# Reading a Two-Helix Binder Against Ribosomal Protein bS16

## The two chains

Target, small ribosomal subunit protein bS16 from Flavisolibacter: MPVKIRLQRHGSKKRPFYFIVVADARSPRDGKFIQKLGTYNPLTTPATVQLDRQKSLEWLHKGAQPTDTVRKILSYKGVLFLKHLLRGVSLGLFDEATAMTKFQSWHSEHEAQIRKRQEEAQRERRGRRNPPYQRRERRPAPGAGSEG

Starting binder, a 64-residue minibinder: QREEIEELKLINEDQERILEEMLEEEIEKKGEGISEEIIEKMKEFMEEFAEEFKELIEIYKKDQ

The two are predicted to dock like this:
Amino acid sequence: MPVKIRLQRHGSKKRPFYFIVVADARSPRDGKFIQKLGTYNPLTTPATVQLDRQKSLEWLHKGAQPTDTVRKILSYKGVLFLKHLLRGVSLGLFDEATAMTKFQSWHSEHEAQIRKRQEEAQRERRGRRNPPYQRRERRPAPGAGSEG
Amino acid sequence: QREEIEELKLINEDQERILEEMLEEEIEKKGEGISEEIIEKMKEFMEEFAEEFKELIEIYKKDQ
Repeated sequence: MPVKIRLQRHGSKKRPFYFIVVADARSPRDGKFIQKLGTYNPLTTPATVQLDRQKSLEWLHKGAQPTDTVRKILSYKGVLFLKHLLRGVSLGLFDEATAMTKFQSWHSEHEAQIRKRQEEAQRERRGRRNPPYQRRERRPAPGAGSEG
Repeated sequence: QREEIEELKLINEDQERILEEMLEEEIEKKGEGISEEIIEKMKEFMEEFAEEFKELIEIYKKDQ
């Protein structure tokens, strides 16, 4: 019986909000689910994701199949990177302590970059009411992509 | 959408560099004692990473 990790729509018609859930593939998208892994708010810049990384990994290991949109989220939050690092440990390429150290270092820098983009977005809005602040060429992205 | 793909590429490059550095450190630590079996597993490991990135990129392209 295939198990999927997918988005379940909540919120209102104009203000979507999603649960990231593990569910039987045969269940309706917005129906019963086995477990909630987190939430996804696409309306913030960048998009806000709350995710239980450990439970996500456990379900992936059991063979749960993420939808395309969930796969983007798992990549953005570093779950797929950690999964690959642990694959390297299982192959005997390096120890778990080394893998976790590298993951934490990467993850800390990644989250700091997300916070910078959030702060730049806030300054941009305030700067439009005051004398212009020279903007960076690249604008902050919404984060893990929009729904497909 | 192109901005999301470019961000994804930057993230992938950073992760790939980290993985390569970890493998290079392990090779240097073991020196001539490293087995052909371990070398083959390192190659498989990096190929798996590259393939997963290709699949993820295709997902982003389908959303355009």

## The site

Where does the binder sit? The modelled site on the target is mostly helical, running from Asp68 to Tyr76, through Leu80 to Leu91, and from Thr98 to Arg117, with a short loop, Gly92 to Phe94, at one edge. It mixes greasy side chains (Leu85, Leu93, Phe94, Phe81, Trp106) with basic ones (Arg71, Lys72, Arg87, Lys102, Arg117).

The binder lays two helices across it. Helix 1 starts near the target's Arg117 and ends by the loop; helix 2 starts by the loop and runs back to the target's Lys72. Leu, Ile, Met and Phe side chains cover the greasy surface, while Glu and Asp face the basic residues.

Structures and binding effects alike are computed here, so take them as a model's expectations and not as laboratory findings. Whether any of these designs really binds is unknown. Each design below is compared with the working design, the best so far.

## The charged rim of helix 2

Problem: Can you tell me, please, whether binding to the target gets worse or better with the E48V/L56K/D63A variant, all on helix 2?

Solution: Worse, most likely, and by a wide margin; the working design stays as it is. Before the change, the binder's Glu48 forms a salt bridge with the target's Arg87, Asp63 does the same with Lys72, and Leu56 lies against Arg71, Lys72 and Ser75. Afterwards the model offers no reliable placement, so there are no new contacts to read. A likely factor is charge: two acids vanish, and a lysine arrives beside basic residues. The three replacements can't be separated.

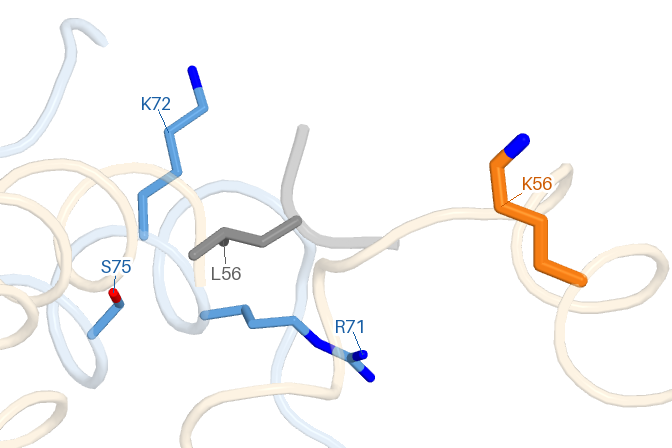
Close-up of L56K laid onto the earlier design's pose, with the old side chain gray, the new one orange and the target's Arg71, Lys72 and Ser75 blue. Each close-up shows one of several predicted models, with close polar atoms joined by dashes; the text counts only contacts that most of the models share.

Problem: Say whether E26H/E44D/E48K, the first on helix 1 and the others on helix 2, hurts or helps the binder's binding to the target.

Solution: Hurts, and badly, by prediction. The working design is kept. Glu44 and Glu48 both start in salt bridges with the target's Arg87; Asp44 and Lys48 hold no steady contact. His26 leaves the target's Leu93 for Phe94, Thr98 and Lys102, with a hydrogen bond to Lys102. The whole pose shifts, and binder Glu7 loses its salt bridge with Arg117. Perhaps the lost charge pairing at Arg87 matters most, since Lys48 carries the same charge as that arginine, but the trio doesn't prove it.

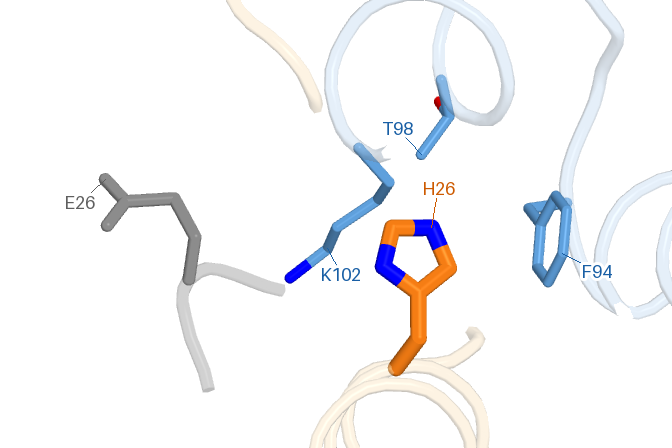
Close-up of E26H, the old binder laid onto the new pose, with the target's Phe94, Thr98 and Lys102.

## Around His84 and Arg117

Problem: Explain what F45W, in helix 2, does to the binding of the binder.

Solution: It is predicted to enhance binding, and Trp45 enters the working design. Phe45 already touches the target's His84, Gly88, Leu91, Leu93 and Phe94, and its backbone hydrogen-bonds to His84. Trp45 keeps all of that, adds contact with Arg87, and its side chain hydrogen-bonds to both the side chain and the backbone of His84. The binder's Leu23 gives up Leu93 and Phe94 in exchange. The probable reason is that tryptophan is a larger aromatic that can also hydrogen-bond, which phenylalanine's ring can't do.

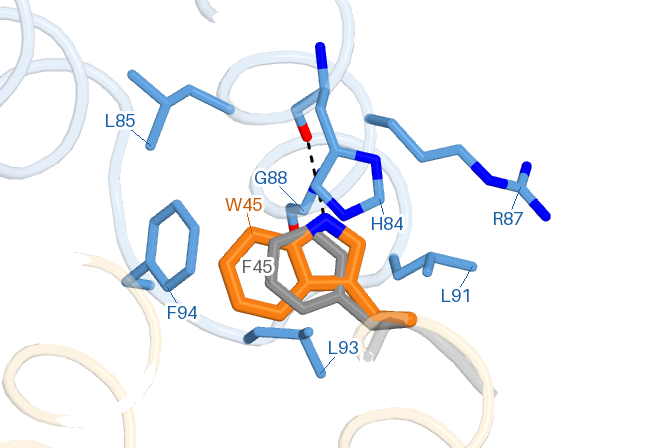
Close-up of F45W with the target's His84, Leu85, Arg87, Gly88, Leu91, Leu93 and Phe94.

Problem: I'd be much obliged if you could tell me whether E7F, near the start of helix 1, improves the affinity of this binder for the target.

Solution: No, predicted affinity is steady, so Glu7 stays. In the working design Glu7 has only a slight contact with the target's Tyr76. Phe7 lies against Ile114 and Arg117 instead. Elsewhere, binder Trp45 gains Leu85 while Leu19 loses it, and Glu55 picks up a salt bridge with Arg71. More contact, yet no expected gain: the contacts alone don't explain why.

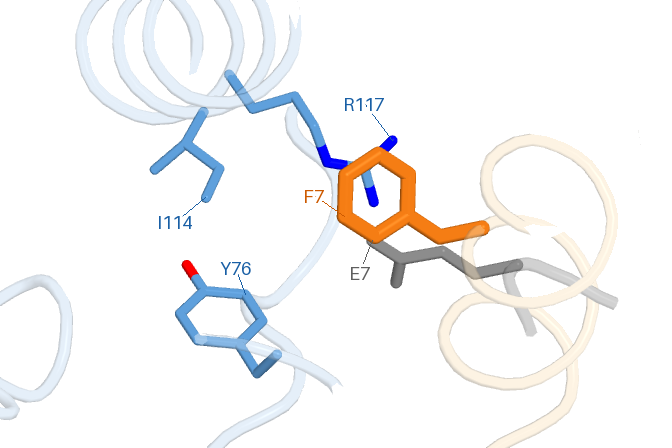
Close-up of E7F with the target's Tyr76, Ile114 and Arg117.

## Greasy positions on both helices

Problem: L8M/L23E/F49N, two replacements on helix 1 and one on helix 2: keep or toss, binding-wise?

Solution: Toss; binding is expected to worsen greatly, and the working design is unchanged. Leu8 lightly meets the target's Ser75, Leu23 lightly meets Leu93 and Phe94, and Phe49 rests on His84. The new complex has no trustworthy pose, so what replaces those contacts is unknown. One plausible reason is polarity, as Glu23 and Asn49 put polar groups where greasy ones were. Which replacement does the damage remains open.

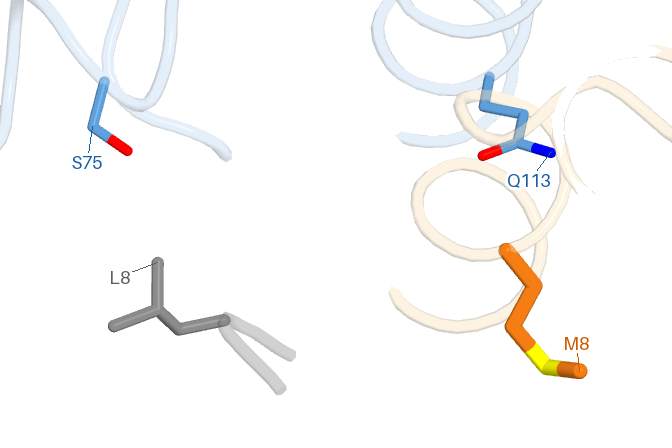
Close-up of L8M laid onto the earlier design's pose, with the target's Ser75 and Gln113.

Problem: Can you tell me, please, whether binding to the target gets worse or better with the M22L/W45F/A50S variant, one change on helix 1 and two on helix 2?

Solution: Most likely neither, and none of the three is carried forward. Leu22 keeps the target's Phe94, Thr98 and Lys102 but drops Leu85. Phe45 loses the side-chain hydrogen bonds to His84 and the contact with Arg87, keeping the backbone hydrogen bond and the rest. Position 50 has no steady contact before or after. Binder Leu23 regains Leu93 and Phe94, which may offset part of the loss.

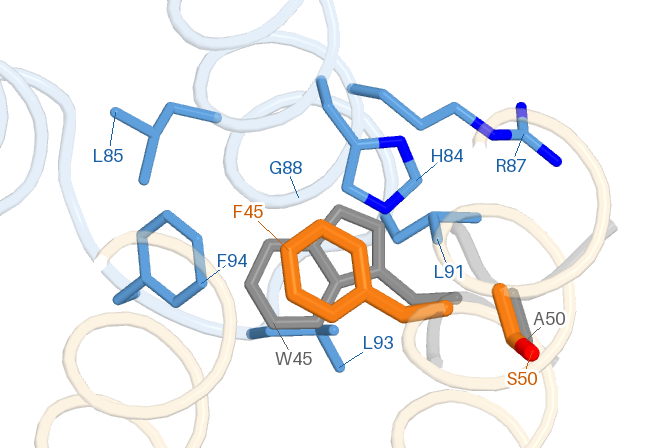
Close-up of W45F and A50S with the target's His84, Leu85, Arg87, Gly88, Leu91, Leu93 and Phe94.

Problem: Say whether L8A/I38V/I59V, one replacement on helix 1 and two on helix 2, hurts or helps the binder's binding to the target.

Solution: Hurts, by a large predicted margin; the working design stands. Ile59 covers the target's Asp68, Arg71 and Lys72, while Leu8 lightly meets Ser75 and Ile38 lightly meets Leu91, Gly92 and Leu93. No dependable pose comes back, so the new contacts can't be read. All three side chains shrink, and lost greasy bulk may be the trouble, though the set doesn't say at which position.

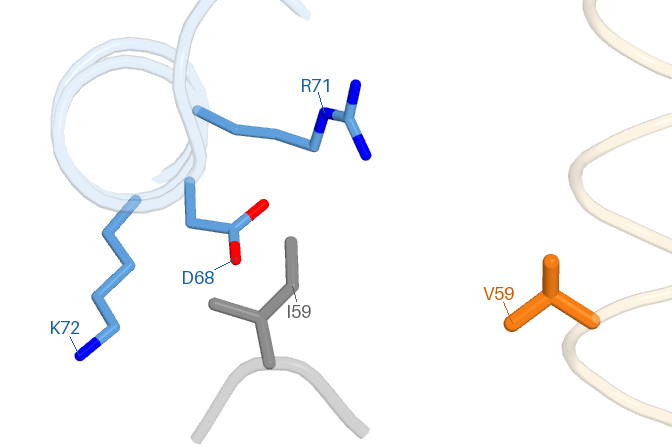
Close-up of I59V laid onto the earlier design's pose, with the target's Asp68, Arg71 and Lys72.

## The two ends that meet Tyr76 and Lys72

Problem: Explain what E7F/I11M/L56V, two replacements on helix 1 and one on helix 2, does to the binding of the binder.

Solution: It is predicted to enhance binding, and all three replacements join the working design. Phe7 now reaches the target's Tyr76, His110, Gln113, Ile114 and Arg117, where Glu7 has only a light touch on Tyr76. Met11 settles firmly on Trp106 and His110, which Ile11 only grazes. Val56 keeps Ser75 but leaves Arg71. The binder's Met22, Phe49 and Glu52 gain Ala99, Phe81 and Leu80, while Trp45 leaves Arg87. Wider greasy contact on helix 1 is a reasonable explanation. Since E7F alone changes little, the credit belongs to the set.

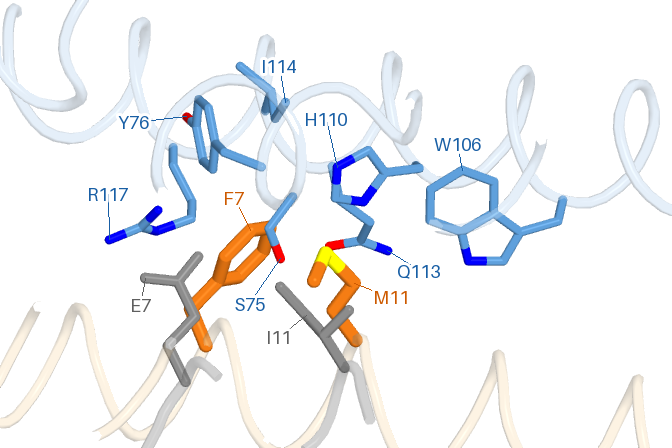
Close-up of E7F and I11M with the target's Ser75, Tyr76, Trp106, His110, Gln113, Ile114 and Arg117.

Problem: I'd be much obliged if you could tell me whether E4A/E55D/D63N, the first on helix 1 and the others on helix 2, improves the affinity of this binder for the target.

Solution: No, affinity is predicted to drop, and the working design is kept. Glu55 and Asp63 begin in salt bridges with the target's Arg71 and Lys72; Asp55 and Asn63 keep only faint contact with them. Ala4 loses a slight contact with Arg117, and binder Met22 loses Ala99. Weaker charge pairing is the likely reason, because aspartate is shorter than glutamate and asparagine is neutral. The share of each replacement is unknown.

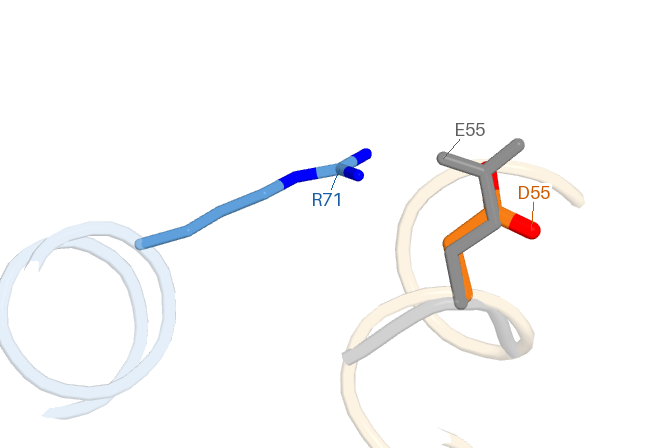
Close-up of E55D with the target's Arg71.

## Helix 2 from end to end

Problem: I38D, at the loop end of helix 2: keep or toss, binding-wise?

Solution: Either. Binding is predicted to be unaffected, and Ile38 stays. Ile38 lightly meets the target's Leu91, Gly92 and Leu93; Asp38 has no steady contact. Binder Met22 and Met42 also lose Ala99 and Leu93. Presumably Ile38 contributes little, so there is little to lose.

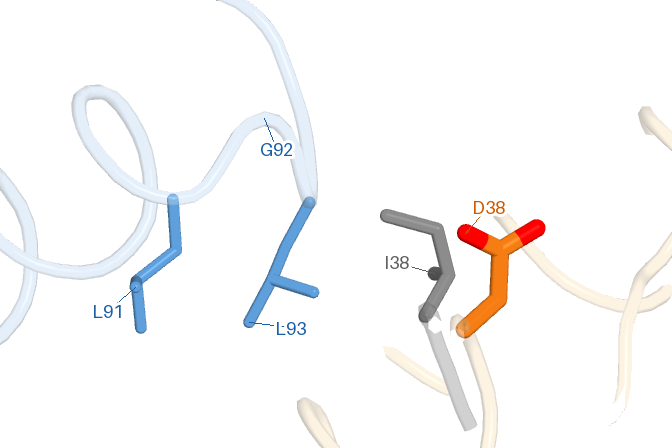
Close-up of I38D with the target's Leu91, Gly92 and Leu93.

Problem: Can you tell me, please, whether binding to the target gets worse or better with the E48M/E52H/D63E variant, all on helix 2?

Solution: Worse, most likely, and by a great deal; nothing is carried forward. Glu48 pairs with the target's Arg87, Glu52 lies on Leu80, and Asp63 pairs with Lys72. The new complex can't be placed with confidence. Methionine has no charge to offer Arg87, which may be part of the problem. Position 63 stays acidic, but its effect can't be isolated here.

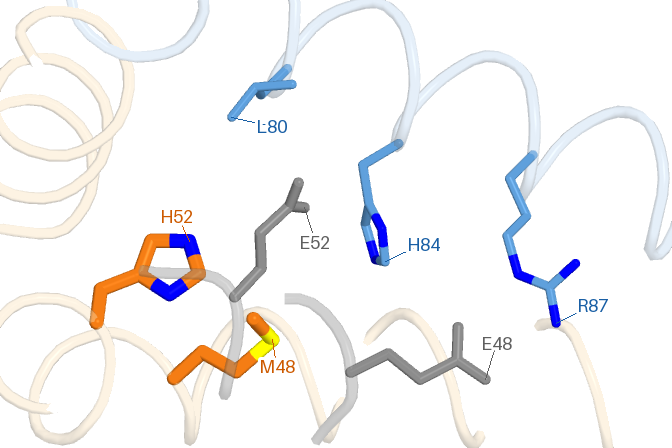
Close-up of E48M and E52H laid onto the earlier design's pose, with the target's Leu80, His84 and Arg87.

Problem: Say whether K41N, near the loop end of helix 2, hurts or helps the binder's binding to the target.

Solution: Neither, by prediction, and Lys41 remains. Lysine and asparagine alike make only slight contact with the target's Leu91 and Leu93. So small a role probably leaves the choice of side chain nearly free.

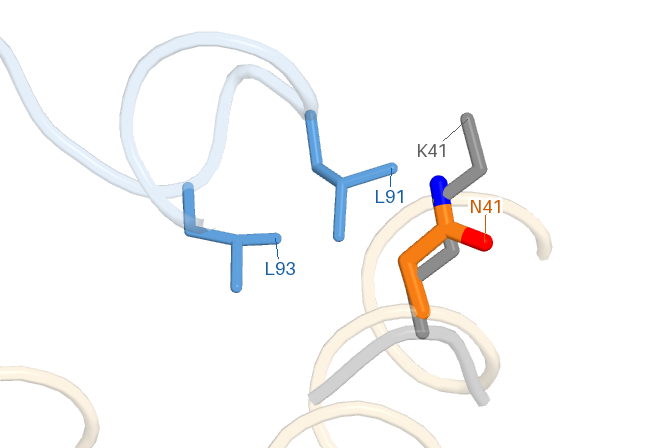
Close-up of K41N with the target's Leu91 and Leu93.

Problem: Explain what K62M, near the far end of helix 2, does to the binding of the binder.

Solution: It is predicted to leave binding unchanged, and Lys62 stays. Neither side chain holds a steady contact with the target, which likely explains the indifference.

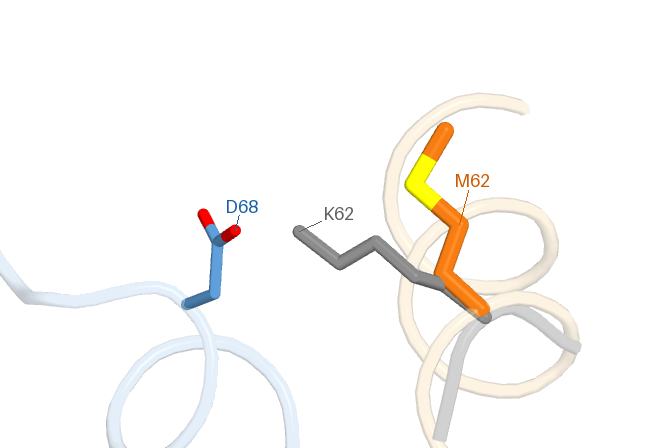
Close-up of K62M with the target's Asp68.

Problem: I'd be much obliged if you could tell me whether W45F, now made alone in helix 2, improves the affinity of this binder for the target.

Solution: No, predicted affinity is steady, and Trp45 stays. Phe45 gives up the side-chain hydrogen bonds to the target's His84 and the contact with Leu91, but keeps the backbone hydrogen bond, Gly88, Leu93 and Phe94. Binder Leu23 and Glu26 gain Leu93, while Glu25 loses its salt bridge with Lys102. Either ring may suffice in this context, although tryptophan is favored in the original one.

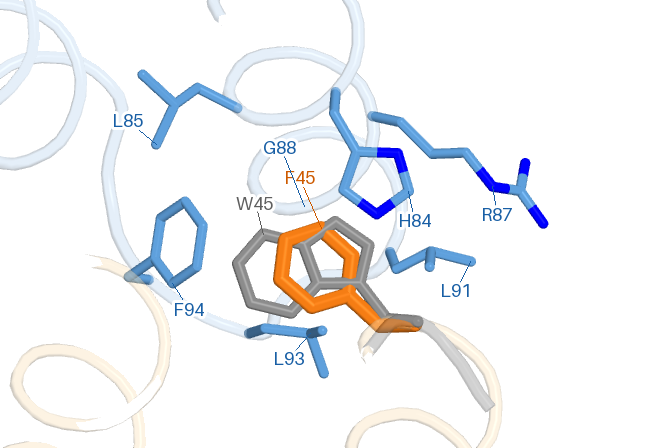
Close-up of W45F with the target's His84, Leu85, Arg87, Gly88, Leu91, Leu93 and Phe94.

## The middle of helix 1

Problem: I18Q: keep or toss, binding-wise?

Solution: Toss; binding is predicted to worsen, so Ile18 stays. Ile18 lies on the target's Phe81, Lys102 and Trp106. Gln18 loses Phe81 and only brushes the other two. Binder Glu21 takes over from Glu25 in the salt bridge with Lys102. The likely reason is polarity: an amide suits this aromatic surface less well than a greasy side chain.

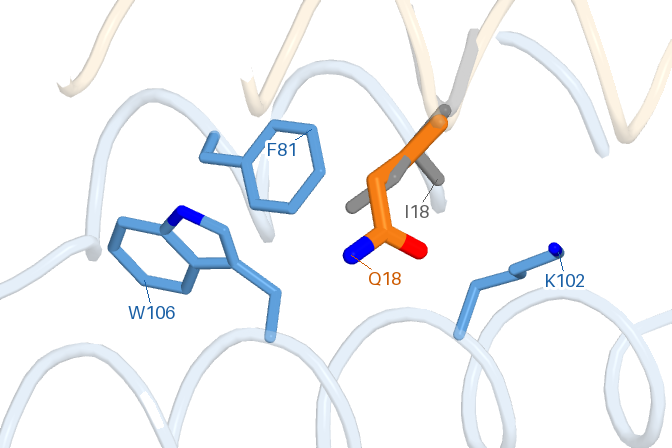
Close-up of I18Q with the target's Phe81, Lys102 and Trp106.

Problem: Can you tell me, please, whether binding to the target gets worse or better with the M22L/E26F/E44Q variant, two changes on helix 1 and one on helix 2?

Solution: Most likely neither, and the working design is kept. Leu22 holds the target's Phe94 and Lys102 but loses Leu85, Thr98 and Ala99. Phe26 trades Phe94 for Leu93, and position 44 has no steady contact either way. Binder Leu19 gains His84 and Glu21 a salt bridge with Lys102, gains that may balance the losses.

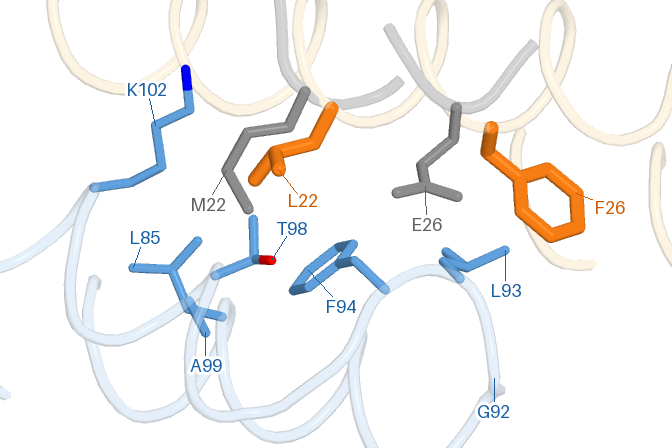
Close-up of M22L and E26F with the target's Leu85, Gly92, Leu93, Phe94, Thr98, Ala99 and Lys102.

Problem: Say whether L19T hurts or helps the binder's binding to the target.

Solution: Hurts, and severely, by prediction; Leu19 stays. Leu19 covers the target's Phe81 and Leu85, and Thr19 keeps only Phe81. Binder Trp45 moves onto Leu85 but loses its backbone hydrogen bond to His84, while Glu52 gains a salt bridge with Lys83. Threonine is smaller and more polar than leucine, which probably makes it a poor filler here.

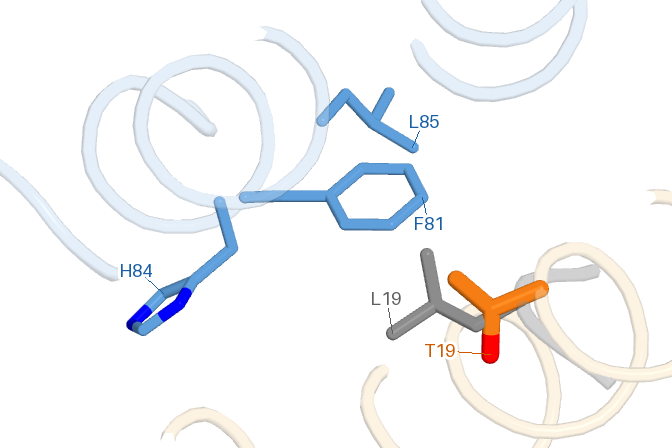
Close-up of L19T with the target's Phe81, His84 and Leu85.

Problem: Explain what M22L/I38D/E47D, one replacement on helix 1 and two on helix 2, does to the binding of the binder.

Solution: It is predicted to leave binding about the same, and none of the three is adopted. Leu22 keeps the target's Phe94, Thr98 and Lys102 without Leu85 and Ala99. Asp38 loses Ile38's light contacts with the loop region, and position 47 has no steady contact before or after. Binder Glu21 gains a salt bridge with Lys102. Leucine is probably greasy enough to stand in for methionine at 22.

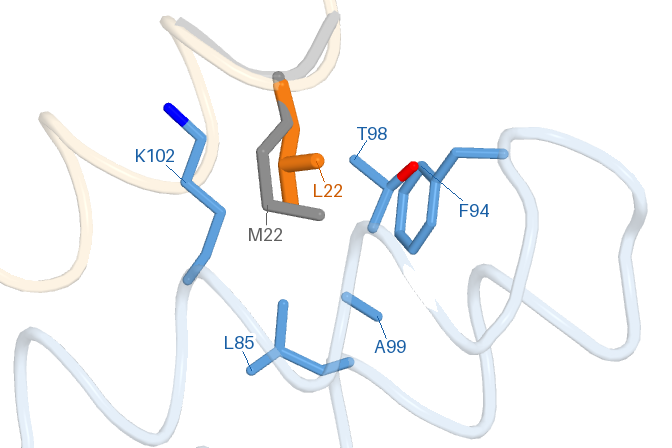
Close-up of M22L with the target's Leu85, Phe94, Thr98, Ala99 and Lys102.

## Across both helices

Problem: I'd be much obliged if you could tell me whether Q15P/E55K/Y60E, the first on helix 1 and the others on helix 2, improves the affinity of this binder for the target.

Solution: No, affinity is predicted to drop sharply, and the working design stands. Pro15 still touches the target's Phe81 and Trp106, as Gln15 does. Lys55 swaps a salt bridge with Arg71 for a like charge beside it, whereas Glu60 keeps Lys72 and adds a salt bridge. Binder Phe7 loses His110 and Ile114, and Met22 loses Ala99. New contacts from Asn12, Glu52 and Val56 don't make up for this. Proline tends to disrupt a helix, a likely contributor, but the trio hides each share.

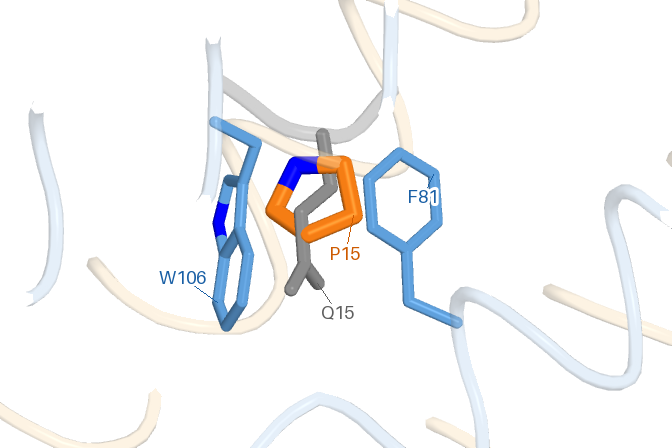
Close-up of Q15P with the target's Phe81 and Trp106.

## The final design

The last working design carries E7F/I11M/F45W/L56V and is predicted to bind better than the start: QREEIEFLKLMNEDQERILEEMLEEEIEKKGEGISEEIIEKMKEWMEEFAEEFKEVIEIYKKDQ

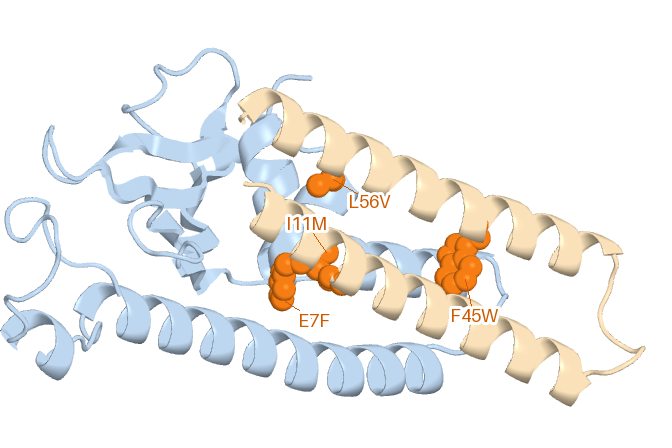
The whole final complex, target pale blue and binder pale orange, with the side chains that differ from the start as orange spheres.

## What this target wants from a binder

What do the predictions favor? First, a greasy strip along helix 1. Ile18 and Leu19 have the clearest support, since a polar replacement at either one, made alone, is expected to weaken binding. Position 22 seems to accept methionine or leucine. Phe7 and Met11 are favored together with Val56, not as proven single gains.

Second, an aromatic at position 45 against the target's His84 and the nearby loop. Tryptophan is favored over phenylalanine in the starting design, but the preference fades later.

Third, acids facing the target's basic residues: Glu48 for Arg87, Glu55 for Arg71 and Asp63 for Lys72. Every replacement tried at these positions sits in a set predicted to do worse, though none was tested alone. Avoiding lysine at 48, 55 and 56 is sensible on charge grounds, with the same doubt. Keeping Leu8, Leu23, Phe49 and Ile59 is likewise prudent, not proven.

Where is there freedom? Positions 38, 41 and 62 tolerate their single replacements in the model, so they offer room for changes made for other reasons. Proline inside a helix is best avoided.